Design review of a minibinder against a Lipomycetaceae glyoxalase-family protein

A leucine on a surface helix was the most distinctive residue of this site, offering the starting binder both a hydrophobic side chain to cover and a backbone to hydrogen bond with. The target was a glyoxalase/bleomycin resistance protein/dioxygenase from Lipomycetaceae, and the binder was a helical miniprotein of 94 residues.

Target sequence: MTLFDHYRLYVTDLKTARAFYDPILLLLGYKVTYEAEGTIVYHSNDTSVKDAFVVSTAKEGRVIAPQHISFAAPSVDVVKAFHTTALGLGAKDYGAPGPRPEYAPDYYAAFVTDFDGNNVEFTTHV

Starting binder: GELEKLKDKKEIKKFLEGKKGGKKAELKEEAKKILKELSKKYSLDELIEIAKEVAKDKFPPEDKATINRYIAAFVLAFVLEKETGNYDEYLESQ

All structures and binding effects described here were computed, not measured.

In the starting model, binder helix 4 laid Ile71, Val75, Leu76, Val79 and Leu80 across a largely nonpolar surface formed by target Leu26, Leu27, Val78, Ala81, Thr84 and Thr85. Binder helix 3 met target Asp77 and Lys80, while helix 5 reached target Lys31, Asn45 and that distinctive leucine, Leu26. Each design was made by mutating the current lead, the best binder up to that point, and was compared with it.

1. Serine in place of Leu76, with threonine in place of Asn86, ranked far worse. Binder Leu76 had rested against target Leu27 and Thr85, and binder Asn86 had hydrogen bonded to target Asn45 and the backbone of Leu26. The mutant could not be placed reliably on the target. A small, polar serine probably left the hydrophobic surface poorly covered, although the threonine may also have contributed.

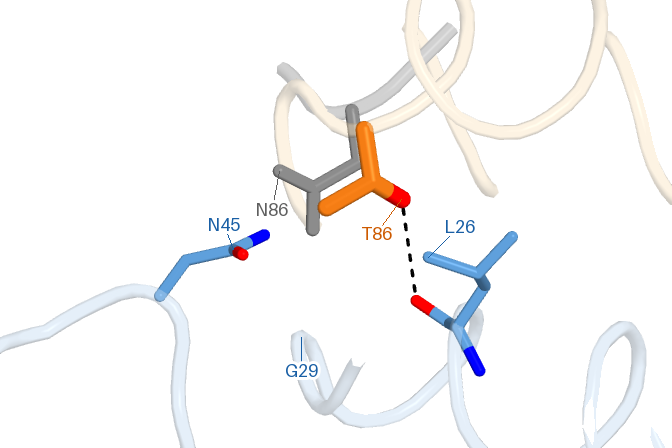
Threonine in place of binder Asn86 near target Leu26, Gly29 and Asn45, with the old side chain gray, the new one orange and the target's residues blue. Each close-up shows one of several predicted models, with close polar atoms joined by dashes; the discussion ignores those that don't recur across predictions.

2. Alanine in place of Val75 and leucine in place of Asn86 were together predicted to impair binding. Binder Val75 had sat against target Ala81 and Thr84, which a lone methyl group would cover less fully, and leucine could not make the side-chain hydrogen bonds of asparagine. No dependable model of the complex emerged, and this design alone could not separate the two effects.

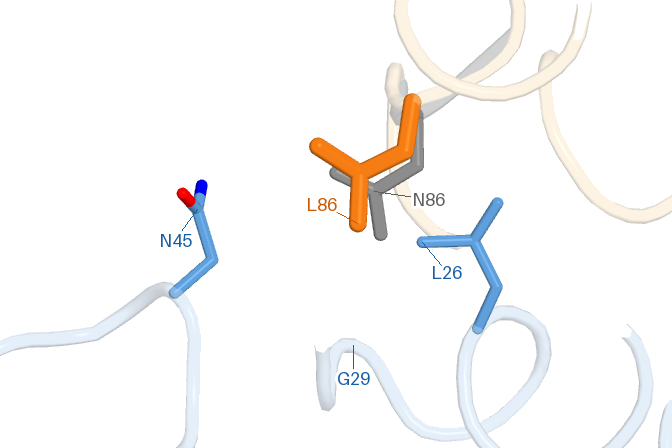
Leucine in place of binder Asn86, beside target Leu26, Gly29 and Asn45.

3. With alanine in place of Gly21 and leucine in place of Asn86, the ranking was essentially unchanged, and the starting design remained the current lead. Position 21 made no lasting contact with the target. Leu86 exchanged the asparagine's hydrogen bonds for packing against target Leu26, Gly29 and Asn45. Other contacts shifted both ways: binder Tyr90 reached target Pro23, for example, while binder Ile71 left target Thr84. Since leucine was tolerated here, the alanine at position 75 became the likelier cause of the decline in design 2.

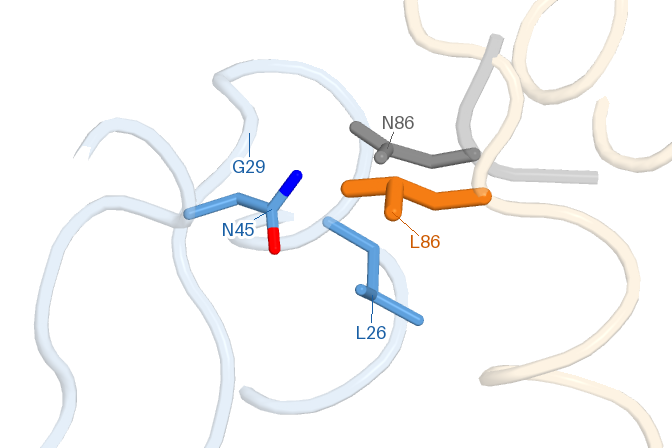
Target Leu26, Gly29 and Asn45 around leucine in place of binder Asn86.

4. Arginine in place of Val79, combined with phenylalanine in place of Glu89, was predicted to impair binding severely. Binder Val79 had nestled among target Leu27, Val78 and Ala81, a poor setting for a long, charged side chain. Binder Glu89 had formed a salt bridge with target Lys31 and a hydrogen bond with target Asn45, neither of which phenylalanine could supply. Either mutation could explain why no convincing binding mode was found.

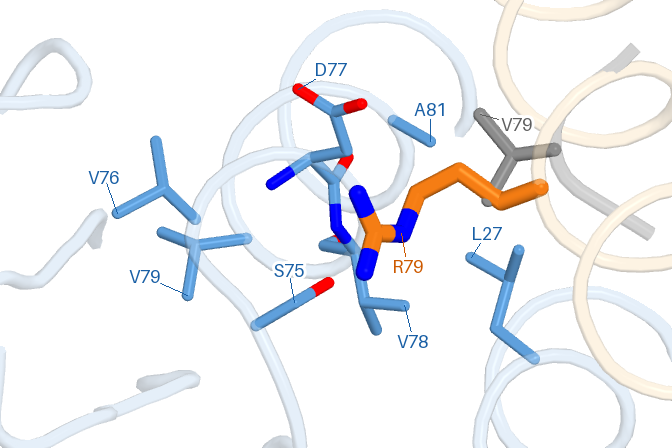
Arginine in place of binder Val79, overlaid on the earlier design's pose, with target residues including Leu27, Val78 and Ala81.

5. Glycine in place of Ala72 and aspartate in place of Glu89 ranked about level with the current lead and were not kept. Position 72 only grazed target Thr84 and Thr85 with either residue. Asp89 retained the salt bridge to target Lys31 and touched target Leu26, but gave up the hydrogen bond to Asn45. Binder Tyr90 also lost contact with target Leu26, and binder Glu83 its hydrogen bond to target Ser75. Keeping the negative charge at position 89 may have made the shorter side chain acceptable.

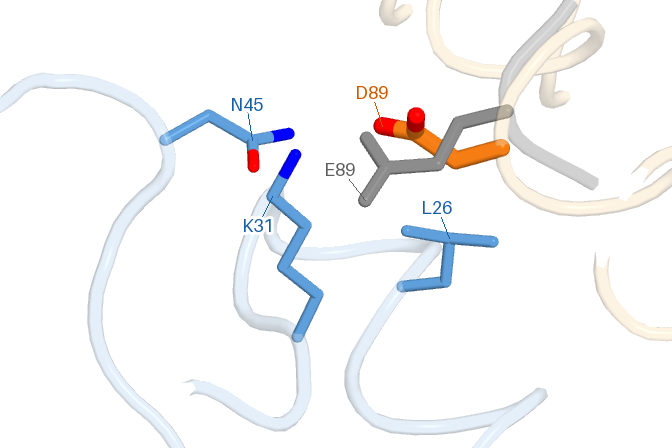
Aspartate in place of binder Glu89, with target Leu26, Lys31 and Asn45.

6. A design with leucine in place of Ile48 and valine in place of Ile71 ranked worse. Binder Ile71 had leaned on target Thr84, which binder Ile48 only brushed, and the mutant's placement was uncertain. Valine may have been too short to maintain that contact, or leucine may have altered the packing between binder helices 3 and 4.

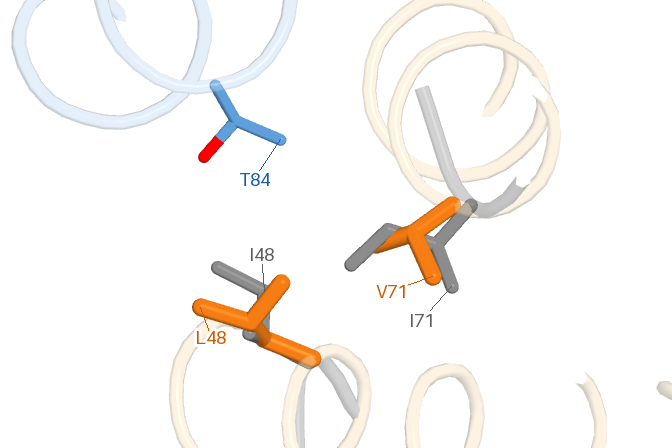
Valine in place of binder Ile71 and leucine in place of binder Ile48, near target Thr84.

7. A design with leucine in place of Gly18 and tyrosine in place of Ile71 ranked better and became the current lead. Tyr71 lay against target Thr84 as isoleucine had. Binder Ala72 now joined it there, and binder Asp45 added packing to its salt bridge with target Lys80. The larger ring may have seated this edge more snugly. Position 18 stayed clear of the target, but replacing a flexible glycine could have steadied helix 1, so neither mutation could be credited alone.

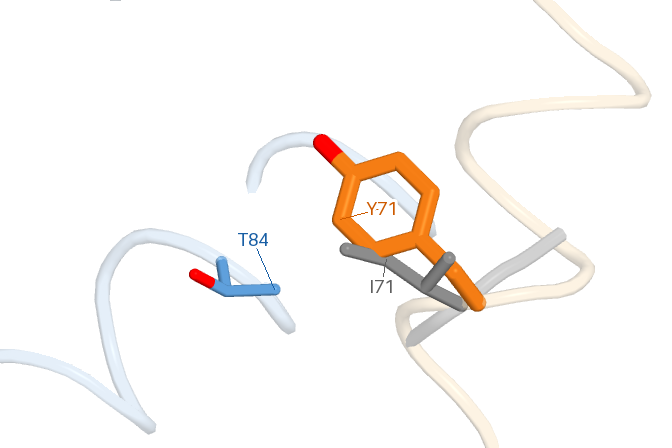
Tyrosine in place of binder Ile71, next to target Thr84.

8. Alanine in place of Leu44, tyrosine in place of Asp45 and phenylalanine in place of Asn68 ranked far worse. Binder Leu44 had lain against target Asp77 and Lys80, and binder Asp45 had paired with the charge of that lysine, whereas binder Asn68 scarcely reached target Gly88. The complex was no longer predicted with confidence. Losing both packing and charge pairing around Lys80 was a plausible cause.

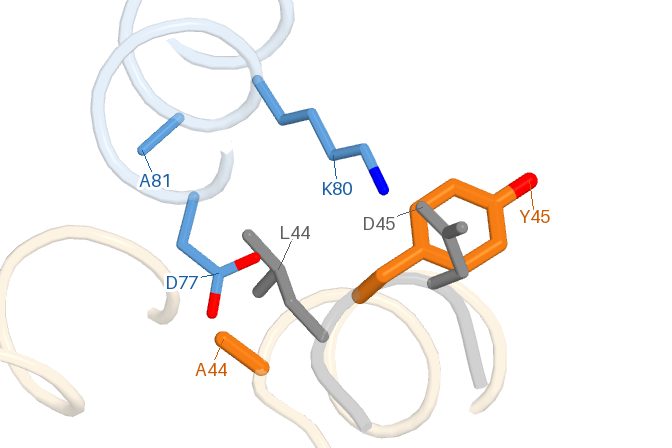
Tyrosine in place of binder Asp45 and alanine in place of binder Leu44, overlaid on the earlier design's pose beside target Asp77, Lys80 and Ala81.

9. Valine in place of Ala51, paired with alanine in place of Val75, was predicted to impair binding greatly. Position 51 had no persistent target contact, while binder Val75 had covered target Ala81 and Thr84. As in design 2, a binder with Ala75 found no well-defined position, strengthening the inference that the valine's bulk mattered. The new valine at position 51 might also have crowded the binder's own fold.

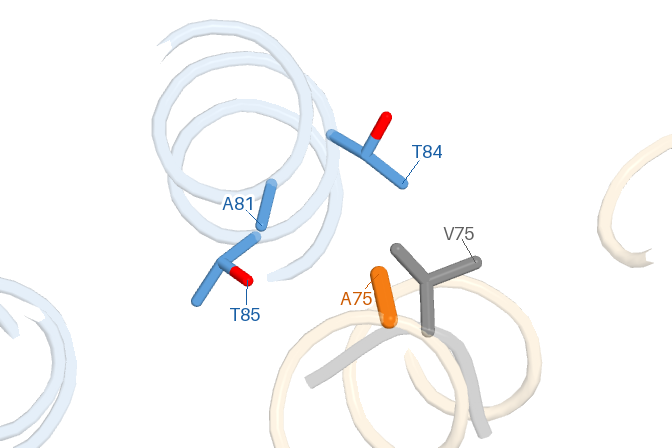
Alanine in place of binder Val75, with target Ala81, Thr84 and Thr85.

10. Glutamate in place of Ala25, leucine in place of Asn86 and tryptophan in place of Tyr90 were predicted to improve binding, and all were carried forward. Trp90 spanned target Pro23 and Leu26, where tyrosine had covered only the leucine. Leu86 again met target Leu26, Gly29 and Asn45, and position 25 remained outside the interface. Aromatic rings stack well on proline, and Leu86 had appeared neutral in design 3, so the broader indole was an appealing explanation, though no design isolated it.

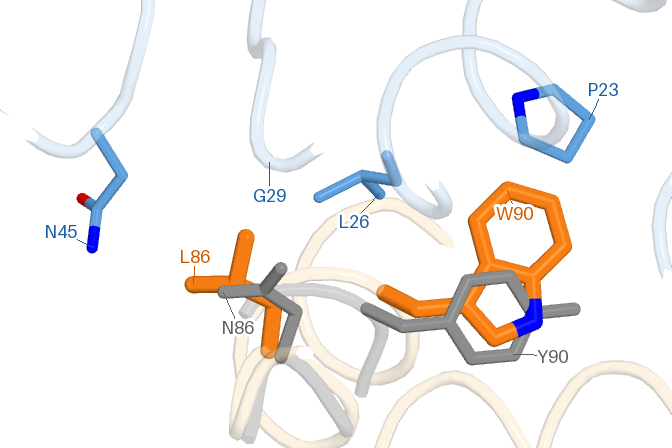
Leucine in place of binder Asn86 and tryptophan in place of binder Tyr90, with target Pro23, Leu26, Gly29 and Asn45.

11. Lysine in place of the binder's Leu27, with tyrosine in place of its Phe78, ranked better, making this design the current lead. Neither position engaged the target consistently before or after, so the contacts did not explain the gain. Both mutations added polarity, which might have suited the binder's own surface or fold.

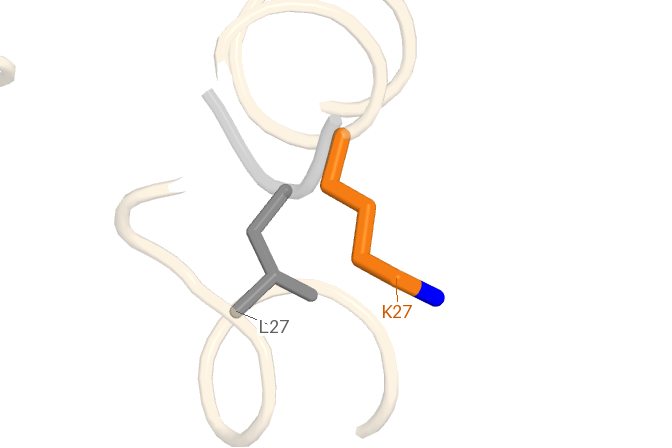
Lysine in place of binder Leu27, with no target residue near enough to be shown.

12. Glutamate in place of Leu76 and phenylalanine in place of Leu80 were predicted to impair binding sharply. In the current lead, binder Leu76 touched target Pro23, Leu27 and Thr85, and binder Leu80 touched target Leu26 and Leu27. The mutant gave no trustworthy complex. Burying a carboxylate there would be costly, consistent with the polar serine in design 1, and the rigid phenyl ring may also have fitted badly.

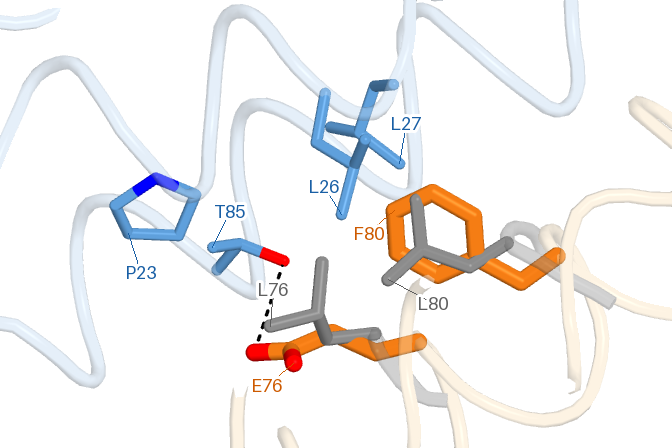
Glutamate in place of binder Leu76 and phenylalanine in place of binder Leu80, with target Pro23, Leu26, Leu27 and Thr85.

13. With alanine in place of Leu44 and aspartate in place of Glu83, the design ranked far worse. Its position on the target was unresolved, as in design 8, which had also shortened the leucine lying against target Asp77 and Lys80. Binder Glu83 had rested on target Val78, close to the like charge of Asp77. Aspartate may have kept that repulsion while offering less packing, so both mutations remained suspect.

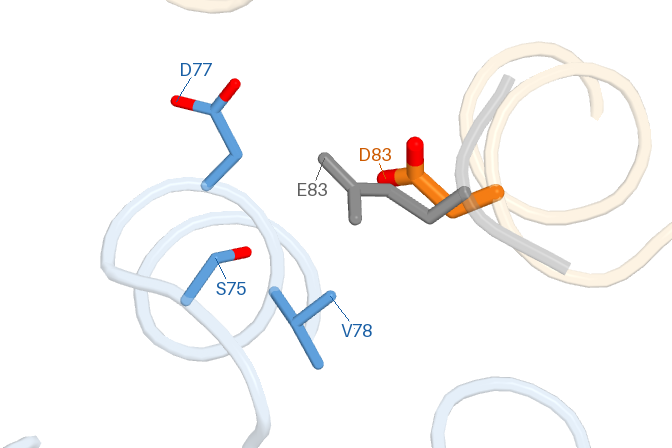
Aspartate in place of binder Glu83, near target Ser75, Asp77 and Val78.

14. Aspartate in place of Leu86 and lysine in place of Glu89 ranked much worse. Asp86 hydrogen bonded to target Asn45 but lost the leucine's packing against target Leu26 and Gly29. Lys89 only skimmed Asn45, and the salt bridge to target Lys31 disappeared. Neutral asparagine and leucine had both been tolerated at position 86, suggesting that the trouble lay in adding a charge there, reversing the one facing Lys31, or both.

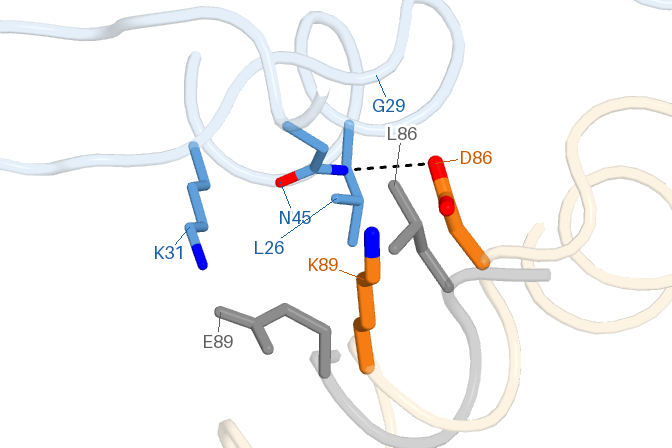
Aspartate in place of binder Leu86 and lysine in place of binder Glu89, with target Leu26, Gly29, Lys31 and Asn45.

15. Histidine in place of Asp45, aspartate in place of Asn68 and isoleucine in place of Arg69 were predicted to impair binding heavily. Binder Asn68 and Arg69 had made only glancing contact with target Gly88, while binder Asp45 had held the salt bridge to target Lys80. Loss of that pairing, shared with design 8, was the simplest reading, but there was no reliable structure to check it against.

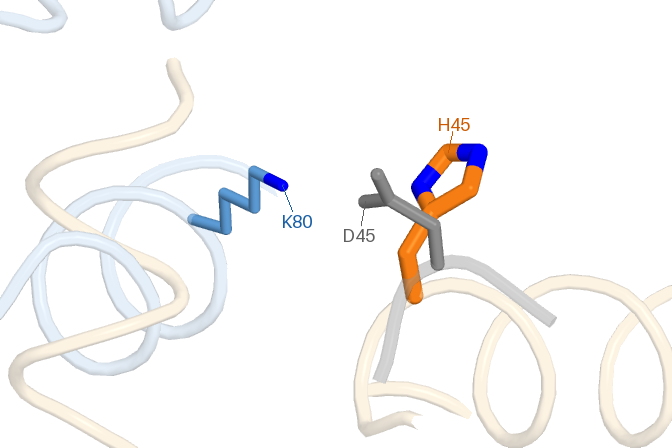
Histidine in place of binder Asp45, overlaid on the earlier design's pose beside target Lys80.

16. Isoleucine in place of Ala55, together with methionine in place of Leu80, ranked far worse. Binder Leu80 had covered target Leu26 and Leu27, binder Ala55 had stayed out of the interface, and the mutant settled into no clear arrangement with the target. Flexible methionine may have matched the target leucines less well, or the bulkier isoleucine may have disturbed helix 3.

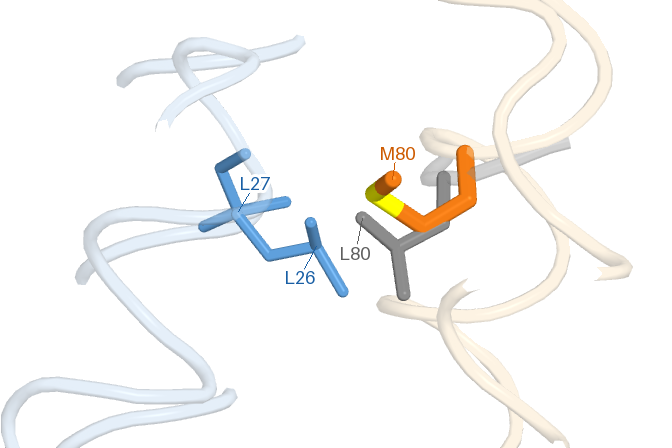
Methionine in place of binder Leu80, with target Leu26 and Leu27.

Design 11 was the best overall, ranking far better than the start and giving a confidently predicted interface. It carried Leu18 and Tyr71 from design 7, Glu25, Leu86 and Trp90 from design 10, and its own Lys27 and Tyr78.

Final binder: GELEKLKDKKEIKKFLELKKGGKKEEKKEEAKKILKELSKKYSLDELIEIAKEVAKDKFPPEDKATINRYYAAFVLAYVLEKETGLYDEWLESQ

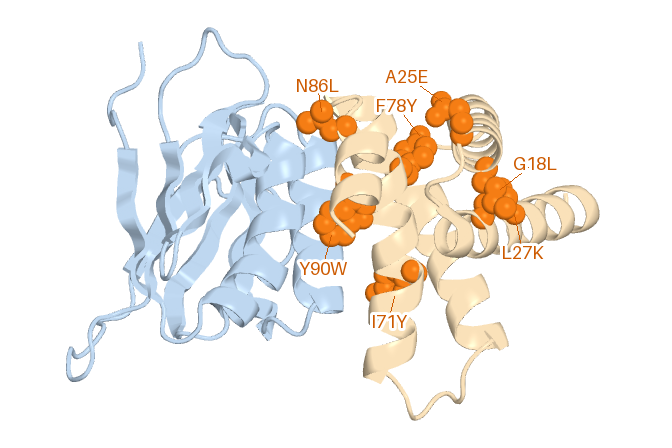
The whole final complex, with the target pale blue, the binder pale orange and the side chains that differ from the start as orange spheres.

The predictions favored an aliphatic center on binder helix 4: Val75 against target Ala81 and Thr84, and Leu76, Val79 and Leu80 around target Leu27. Large aromatics suited the edges, with Tyr71 on target Thr84 and Trp90 over target Pro23 and Leu26, although each arrived with other mutations. Nearby, binder position 86 accepted leucine or asparagine. The favored designs also kept binder Leu44 against target Asp77 and Lys80, binder Glu83 on target Val78, and an acid facing each flanking target lysine: Asp45 for Lys80, and glutamate or aspartate at position 89 for Lys31. With the caveat that no mutation was tested alone, the predictions argued against shrinking the hydrophobic contacts, putting polar or charged residues in the center, exchanging Leu80 for phenylalanine or methionine, and giving up either of those salt bridges.